Fitting a minibinder to a DUF3019 domain

A methionine sits in a loop of the DUF3019 domain-containing protein from Colwelliaceae, its flexible, greasy side chain right next to an aspartate. Together with nearby hydrophobic strand residues, it forms the site for a 69-residue minibinder. Every structure and binding effect described here is computed rather than measured.

The target sequence: MRFLVSLIMFSLLFISNINKSFAVSDNKFSALPNKCVLNNKDANCNTEVTLSWELESAQSICVLKNDEIIFCQNKTLKGTHTIRISSNKSLLFKLVEMDSLVELSKIKFNLLYLGKTSSKRRKLPWQIL

The starting binder: QFAFEASKRARNSRRPLEEMREFRRFMEERGPRMSPEEREREIREFEEMMRRRFGPPEEPGFFRNFFNQ

Backbone model:
């Protein structure tokens, strides 16, 4: 009986140690929307993007758009920030911890083009058949 | 001549985020000993330096809001 109880106690301690190793980095960073759908490759994406974060602990952070600082916030655990963008190229948003300058997370804001069908390529009448 | 220009460009290539980190460290180390007027002056001077080197921030009052909590 005592040896079975000892084995259970040892197993519980072992499981607890494994869980500590897996909980190291669970910082959340998101953009809504995270993409822009355009009719052609020369169009601009003009939209508001809401950036959201949820950190494991209160930290001072900056958010960068293509390596340009767009905002920073002191000792924040979670929050949102809305920006207006105007771009004809994909953007990269980075969440950076201010003291260490460590990148905590990043999001690519993608431009997607629907322009598979060119009017020049639709000259062929055989599709009518 | 080219060595001088490369050295000058390297000194001026300091990224805005590194400037923010250094000023934040300066304010954390010395800020408790500053009067409110001295603190306001330091933040204003930093804001002008950043605007001159990197352009205006996207949101007005960005530096003041961040460094004043």
């Amino acid at each position: 009986m005592r040896f079975l109880v000892s084995l259970i106690m040892f197993s519980l301690l072992f499981i607890s140690n494994i869980n500590k190793s897996f909980a190291v980095s669970d910082n959340k960073f998101s953009a809504l929307p995270n993409k822009c759908v355009l009719n052609n490759k020369d169009a601009n994406c003009n939209t508001e993007v809401t950036l959201s974060w949820e950190l494991e602990s209160a930290q001072s952070i900056c958010v960068l758009k293509n390596d340009e600082i767009i905002f920073c916030q002191n000792k924040t655990l979670k929050g949102t920030h809305t920006i207006r963008i105007s771009s004809n190229k994909s953007l990269l948003f980075k969440l950076v911890e201010m003291d260490s300058l460590v990148e905590l997370s990043k999001i690519k804001f993608n431009l997607l083009y629907l322009g598979k069908t060119s009017s020049k390529r639709r000259k062929l009448p055989w599709q009518i058949l | 001549q080219f060595a001088f220009e490369a050295s000058k460009r390297a000194r001026n290539s300091r990224r805005p985020l590194e400037e923010m980190r250094e000023f934040r460290r300066f304010m954390e180390e010395r800020g408790p000993r500053m009067s409110p007027e001295e603190r306001e002056r330091e933040i204003r001077e930093f804001e002008e330096m950043m605007r001159r080197r990197f352009g205006p921030p996207e949101e007005p009052g960005f530096f003041r809001n961040f460094f004043n909590q």

The binder's first helix runs past target I69, C62, M98 and D99, while its third helix lays two phenylalanines along the stretch from target I69 to N74. All mutations are in the binder. Each mutant is built on the baseline, the best design so far, and compared with it.

We begin with L17V+E58D+E59L+F62M. L17 rests on target C62, L64, I69 and V96, and F62 on target I69, F71 and C72. E58 forms a salt bridge with target K65, and E59 hydrogen-bonds to target H81. Predicted binding drops sharply, and no reliable pose emerges. Shrinking hydrophobic contacts while disturbing polar ones may be too much at once, but the blame cannot be divided.

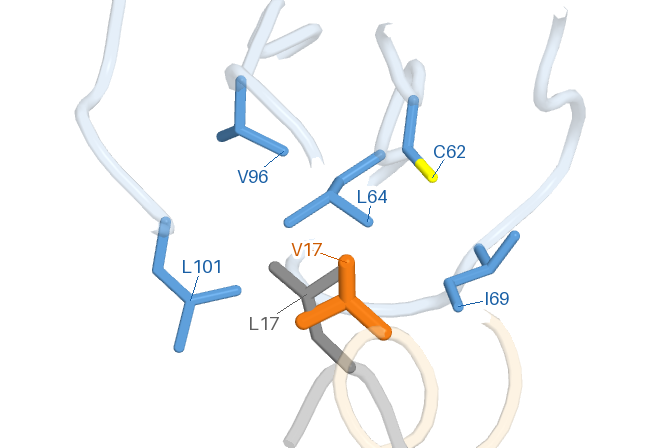
L17V beside target C62, L64, I69, V96 and L101, with the old side chain gray, the new one orange and target residues blue. Each close-up shows one of several predicted models, with close polar atoms joined by dashes; the discussion ignores those that don't recur across predictions.

S13A+P16F changes the first helix, where S13 has no steady partner and P16 lies against target I69. The pair makes a far better predicted binder and becomes the baseline. F16 stays on I69, and A13 grazes target L64, D67 and I69. A phenyl ring offers isoleucine more nonpolar surface, and both replacements suit a helix better, so packing and helix stability may each contribute.

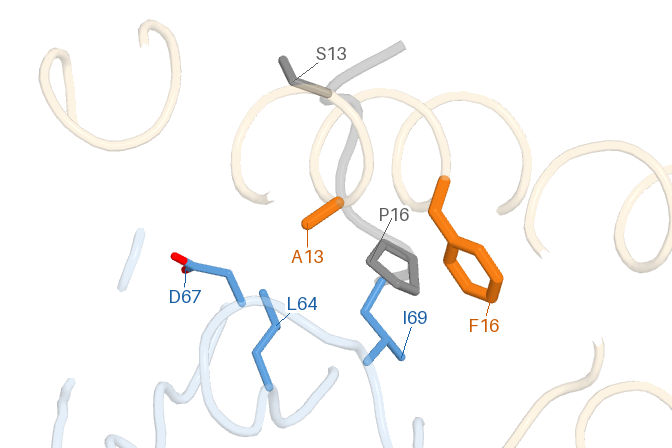
S13A+P16F with target L64, D67 and I69, the old binder laid onto the new pose.

In A10G+R21K, A10 only brushes target D67, while R21 leans on target D99 and hydrogen-bonds to its backbone. This mutant binds better in the model, and both mutations carry forward. K21 keeps those contacts and adds target M98, while G10 has no steady partner. The binder's N-terminus also settles in: Q1 and A3 make backbone hydrogen bonds with target E103 and K94, and F2 meets target L101. That may explain the gain, though which mutation brings it about is unclear.

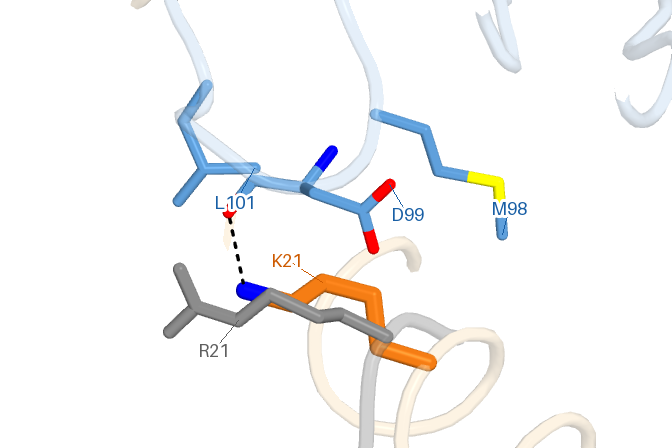
R21K near target M98, D99 and L101.

Next is F16W+E28R+F66V+Q69F. F16 sits on target I69, E28 skims target K75, F66 covers target C72, Q73, N74 and M98, and Q69 hydrogen-bonds to the N74 backbone. The mutant is expected to bind less tightly than the baseline. The pose shifts, letting W16 reach target C72 and R28 pair with target D99. But V66 keeps only M98, F69 merely brushes K75, and the new N-terminal contacts vanish. Those losses probably outweigh the gains.

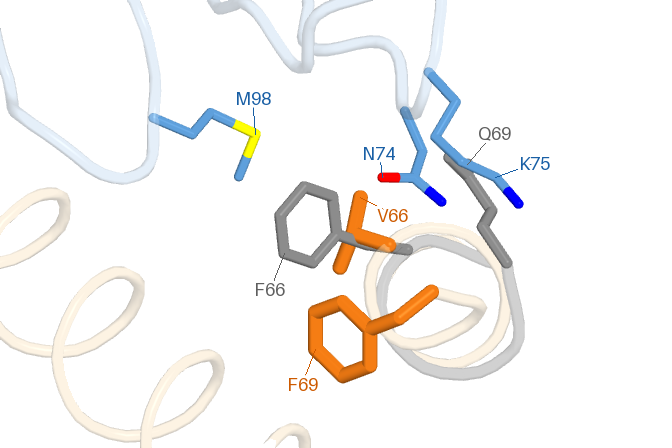
F66V+Q69F with target N74, K75 and M98, the old binder laid onto the new pose.

F16K+M20A+E59F+Q69L replaces the residues that touch target I69, M98, H81 and the N74 backbone, respectively. Estimated affinity is far below the baseline's, with no trustworthy pose. A charge beside isoleucine and a stub in place of methionine would both weaken hydrophobic packing, although the other mutations could matter too.

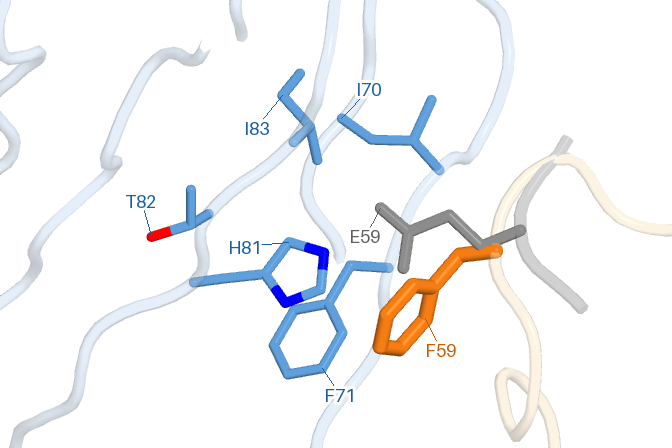
E59F near target I70, F71, H81, T82 and I83.

Then comes L17I+R24I. L17 touches target C62, I69 and L101, and R24 hydrogen-bonds to target S60 and N74 while forming a salt bridge with D99. Modelled binding holds about steady, so the baseline stays. I17 keeps the leucine's partners and adds target M98, I24 makes only glancing contact with M98, and binder R9 gains a salt bridge to target E68. Either the gains offset the lost polar bonds, or those exposed bonds are worth little against competing water.

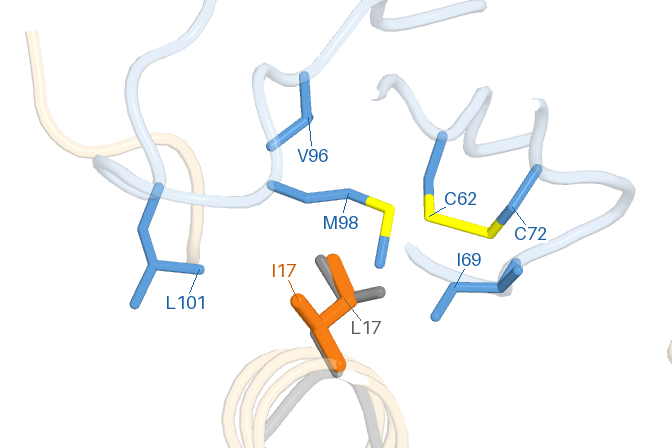
L17I among target C62, I69, C72, V96, M98 and L101.

S7T+K8P+E19H+K21R changes three residues with no steady target contact, plus K21, which lies against target M98 and D99. The result is a better predicted binder and the new baseline. The restored R21 hydrogen-bonds to the backbone of M98 rather than D99, binder L17 picks up target M98, and binder M20 picks up target C72. T7, P8 and H19 stay off the target, though proline may steady the start of the helix. Lysine and arginine at 21 have each appeared in an improved mutant, so neither is clearly superior.

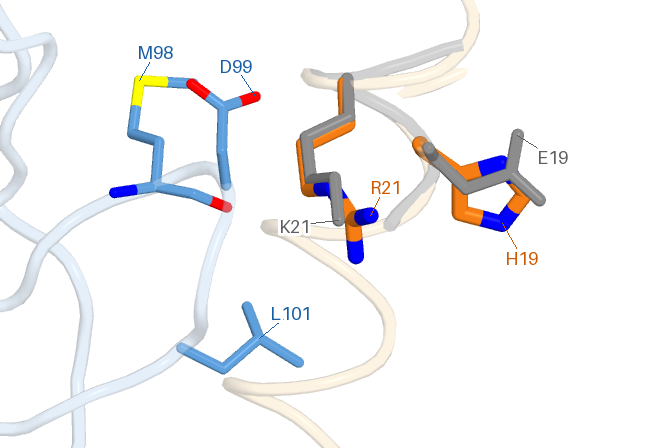
K21R+E19H with target M98, D99 and L101.

E5N+R21N+F62E+F66Y alters E5, which pairs with target K94, along with R21 at target M98 and D99 and both phenylalanines along target I69 to N74. It binds far worse by prediction and finds no convincing pose. Glutamate at 62 is a natural suspect, since burying a charge against nonpolar residues is costly, but it is not tested alone.

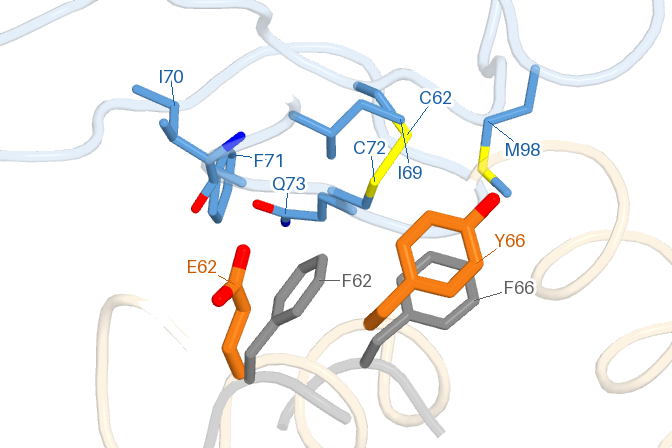
F66Y+F62E with target I69, F71, C72, Q73 and M98, the mutant laid onto the baseline pose.

F2N+E5A removes the ring on target L101 and the salt bridge to target K94. The mutant is expected to bind about as tightly as the baseline and is not adopted. N2 just reaches target E103, and A5 just reaches target D67 and K94. These side chains seem dispensable, perhaps because the N-terminus holds on largely through its backbone.

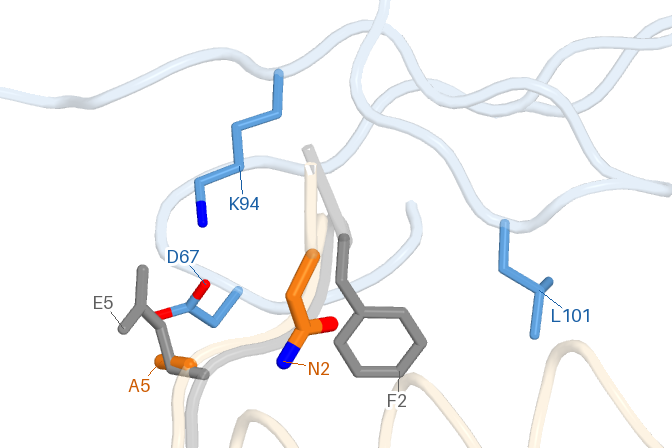
E5A+F2N near target D67, K94 and L101.

In R14K+R21Y, R14 barely reaches target L101, while R21 grips target M98 and D99. Computed affinity is lower than the baseline's. K14 behaves much like the arginine, but Y21 touches only D99. Binder F4, L17 and M20 lose target V96, M98 and C72, respectively, though M20 gains M98. Tyrosine is the likelier cause, being rigid and lacking a positive charge to complement the aspartate.

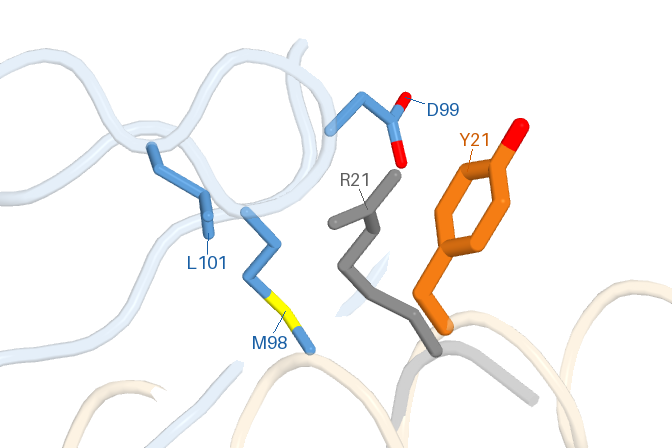
R21Y beside target M98, D99 and L101.

L17I+R21Y pairs the same tyrosine with a change to L17, which nestles among target C62, I69, M98 and L101. Predicted binding falls steeply. I17 keeps all those partners, and Y21 touches M98 and D99 and even hydrogen-bonds to D99. Binder F2 and A3 let go of L101, but the contacts hardly explain so large a drop. Tyrosine at 21 is the common thread with the previous mutant.

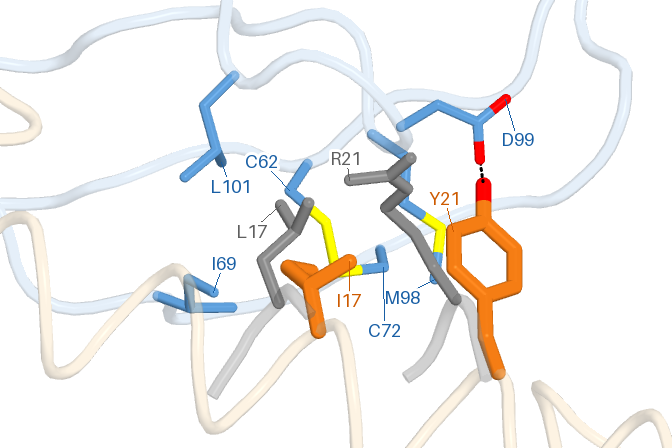
L17I+R21Y with target C62, I69, C72, M98, D99 and L101.

E28Q+E59V swaps out two glutamates, E28 at the fringe of target K75 and E59 bonded to target H81. This makes a poorer binder in the model. Q28 has no steady partner, and V59 leaves H81 and barely meets target I70. Binder M20 also loses target C72, and R21 its bond to the M98 backbone. Valine's side chain cannot hydrogen-bond to histidine, which plausibly accounts for part of the loss.

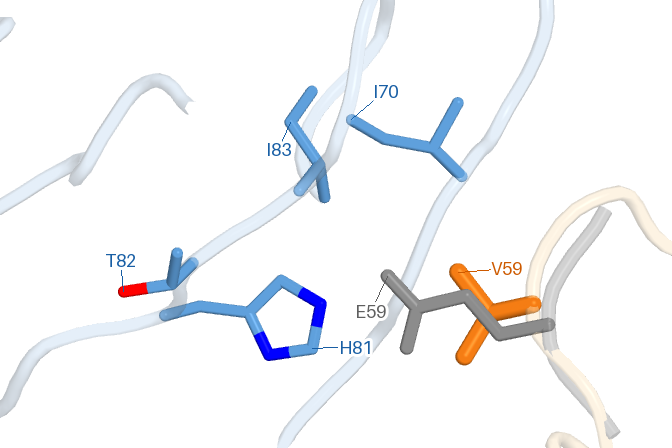
E59V near target I70, H81, T82 and I83.

F16L+E28P changes the ring on target I69 and, again, the glutamate near target K75. Modelled binding is much worse, with no dependable pose. Proline removes a backbone hydrogen bond and could kink the first helix, so this says little about whether leucine alone would serve at 16.

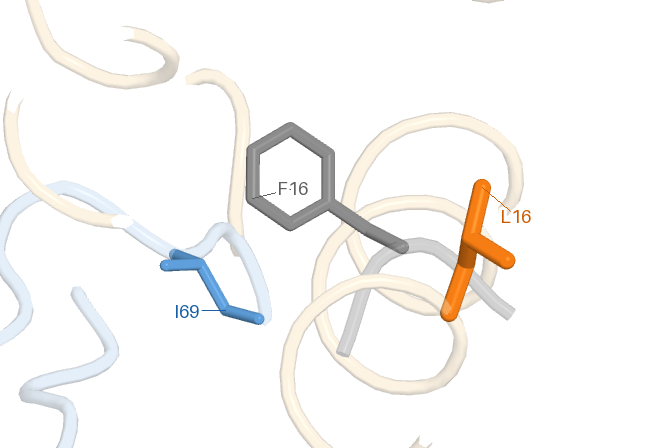
F16L beside target I69, the mutant laid onto the baseline pose.

In R9K+E59W, R9 lies on target D67 and hydrogen-bonds to the target N66 backbone, while E59 holds target H81. The mutant is expected to bind less tightly. K9 keeps the bond but loses D67, and W59 only skims target I70, F71, H81 and T82. Binder R21 and R24 lose hydrogen bonds to target M98 and N74. The big ring apparently finds no pocket to repay the lost glutamate bond.

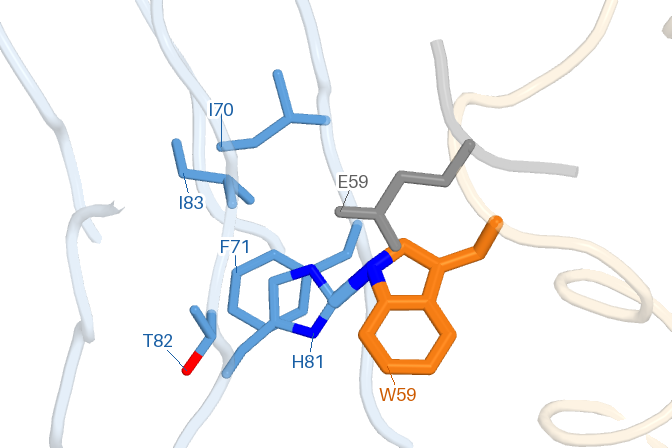
E59W near target I70, F71, H81, T82 and I83.

E5I+R21E+R24Q+F62H removes the salt bridge to target K94, both arginines around target D99, and the phenyl ring on target I69, F71 and C72. Estimated affinity is far lower, and the pose is too uncertain to read. Since positions 5 and 24 have tolerated changes before, suspicion falls on E21, which could repel D99, and on the smaller, more polar H62.

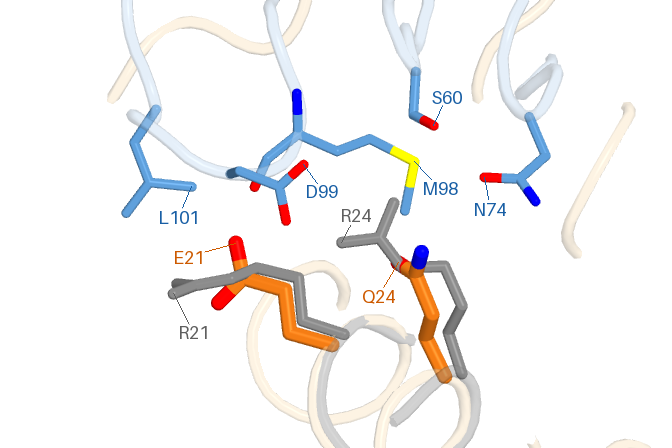
R24Q+R21E with target S60, N74, M98, D99 and L101, the mutant laid onto the baseline pose.

P57G+E59F changes a loop proline with no steady target contact and the glutamate on target H81. Binding drops, according to the model. G57 stays clear of the target, F59 trades H81 for target I70, and binder R24 loses its bond to target N74. Glycine may loosen the loop, but the result again suggests that hydrophobic contact is a poor substitute for the histidine hydrogen bond.

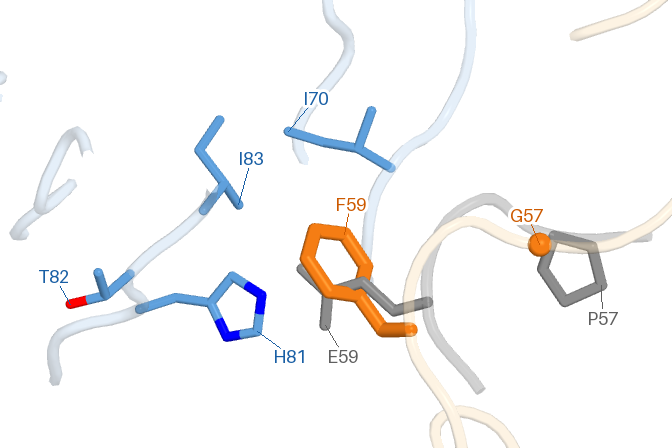
E59F+P57G near target I70, H81, T82 and I83.

F2V+F66V shrinks the rings on target L101 and on target C72, Q73, N74 and M98. The predicted binder is far poorer. V66 keeps only C72 and a backbone bond to N74, while V2 brushes target E103. Binder Q1, A3 and F4 lose contacts as well. Because F2N+E5A is tolerated, the missing ring at 66 is the likelier cause, although valine at 2 may unsettle the N-terminus in a way asparagine does not.

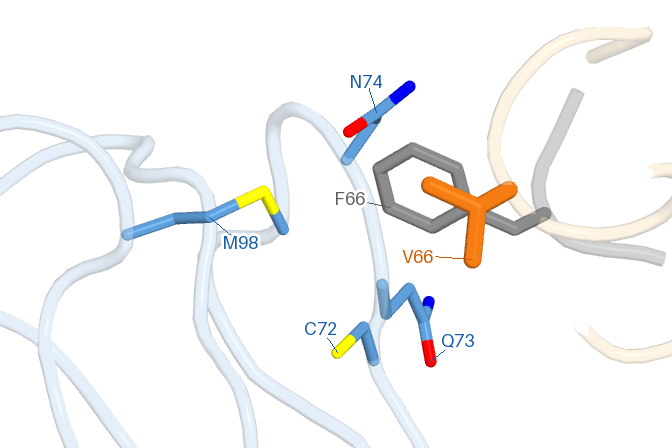
F66V beside target C72, Q73, N74 and M98.

F2V+E58V+F62A+F66T replaces those same rings, along with E58, which pairs with target K65, and F62, which covers target I69, F71 and C72. This mutant binds far worse in the prediction. V58 moves onto target E68 and I70, A62 retains only F71, and with V2 the N-terminus again loses contacts. T66 keeps all the phenylalanine's partners, but a small side chain probably buries much less of them.

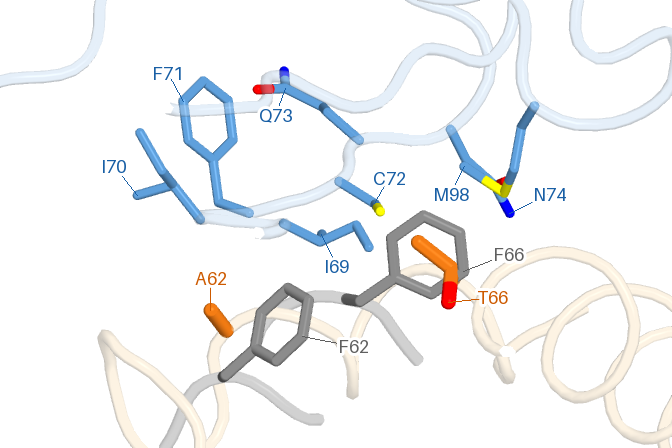
F66T+F62A with target I69, I70, F71, C72, Q73, N74 and M98.

The best design overall carries S7T+K8P+A10G+S13A+P16F+E19H, with position 21 back at arginine. It is predicted to bind far better than the starting binder, and its interface is modelled with confidence.

Its sequence: QFAFEATPRGRNARRFLEHMREFRRFMEERGPRMSPEEREREIREFEEMMRRRFGPPEEPGFFRNFFNQ

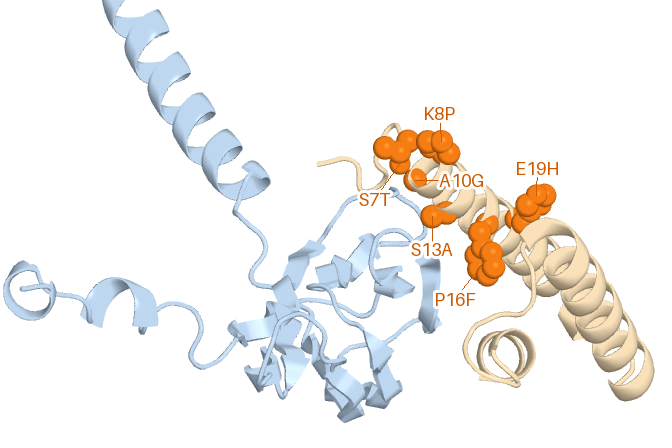
The final complex, with the target pale blue, the binder pale orange and side chains that differ from the start as orange spheres.

The predictions favor a binder that covers target C62, I69, F71, C72 and M98 with sizeable hydrophobic side chains. That means phenylalanine at binder positions 16, 62 and 66, leucine at 17 (isoleucine can be tolerated) and methionine at 20, on an unbroken first helix. Mutants that shrink those rings or make them polar fare badly, though always alongside other mutations.

Around that core, the predictions favor arginine or lysine at binder 21, facing target M98 and D99, and glutamate at 59 for target H81. Tyrosine or an acid at 21 and hydrophobic residues at 59 appear only in weaker predicted binders and are best avoided. The N-terminus seems to help by laying its backbone along target L101 and E103, while the side chains at binder 2, 5 and 24 look more negotiable.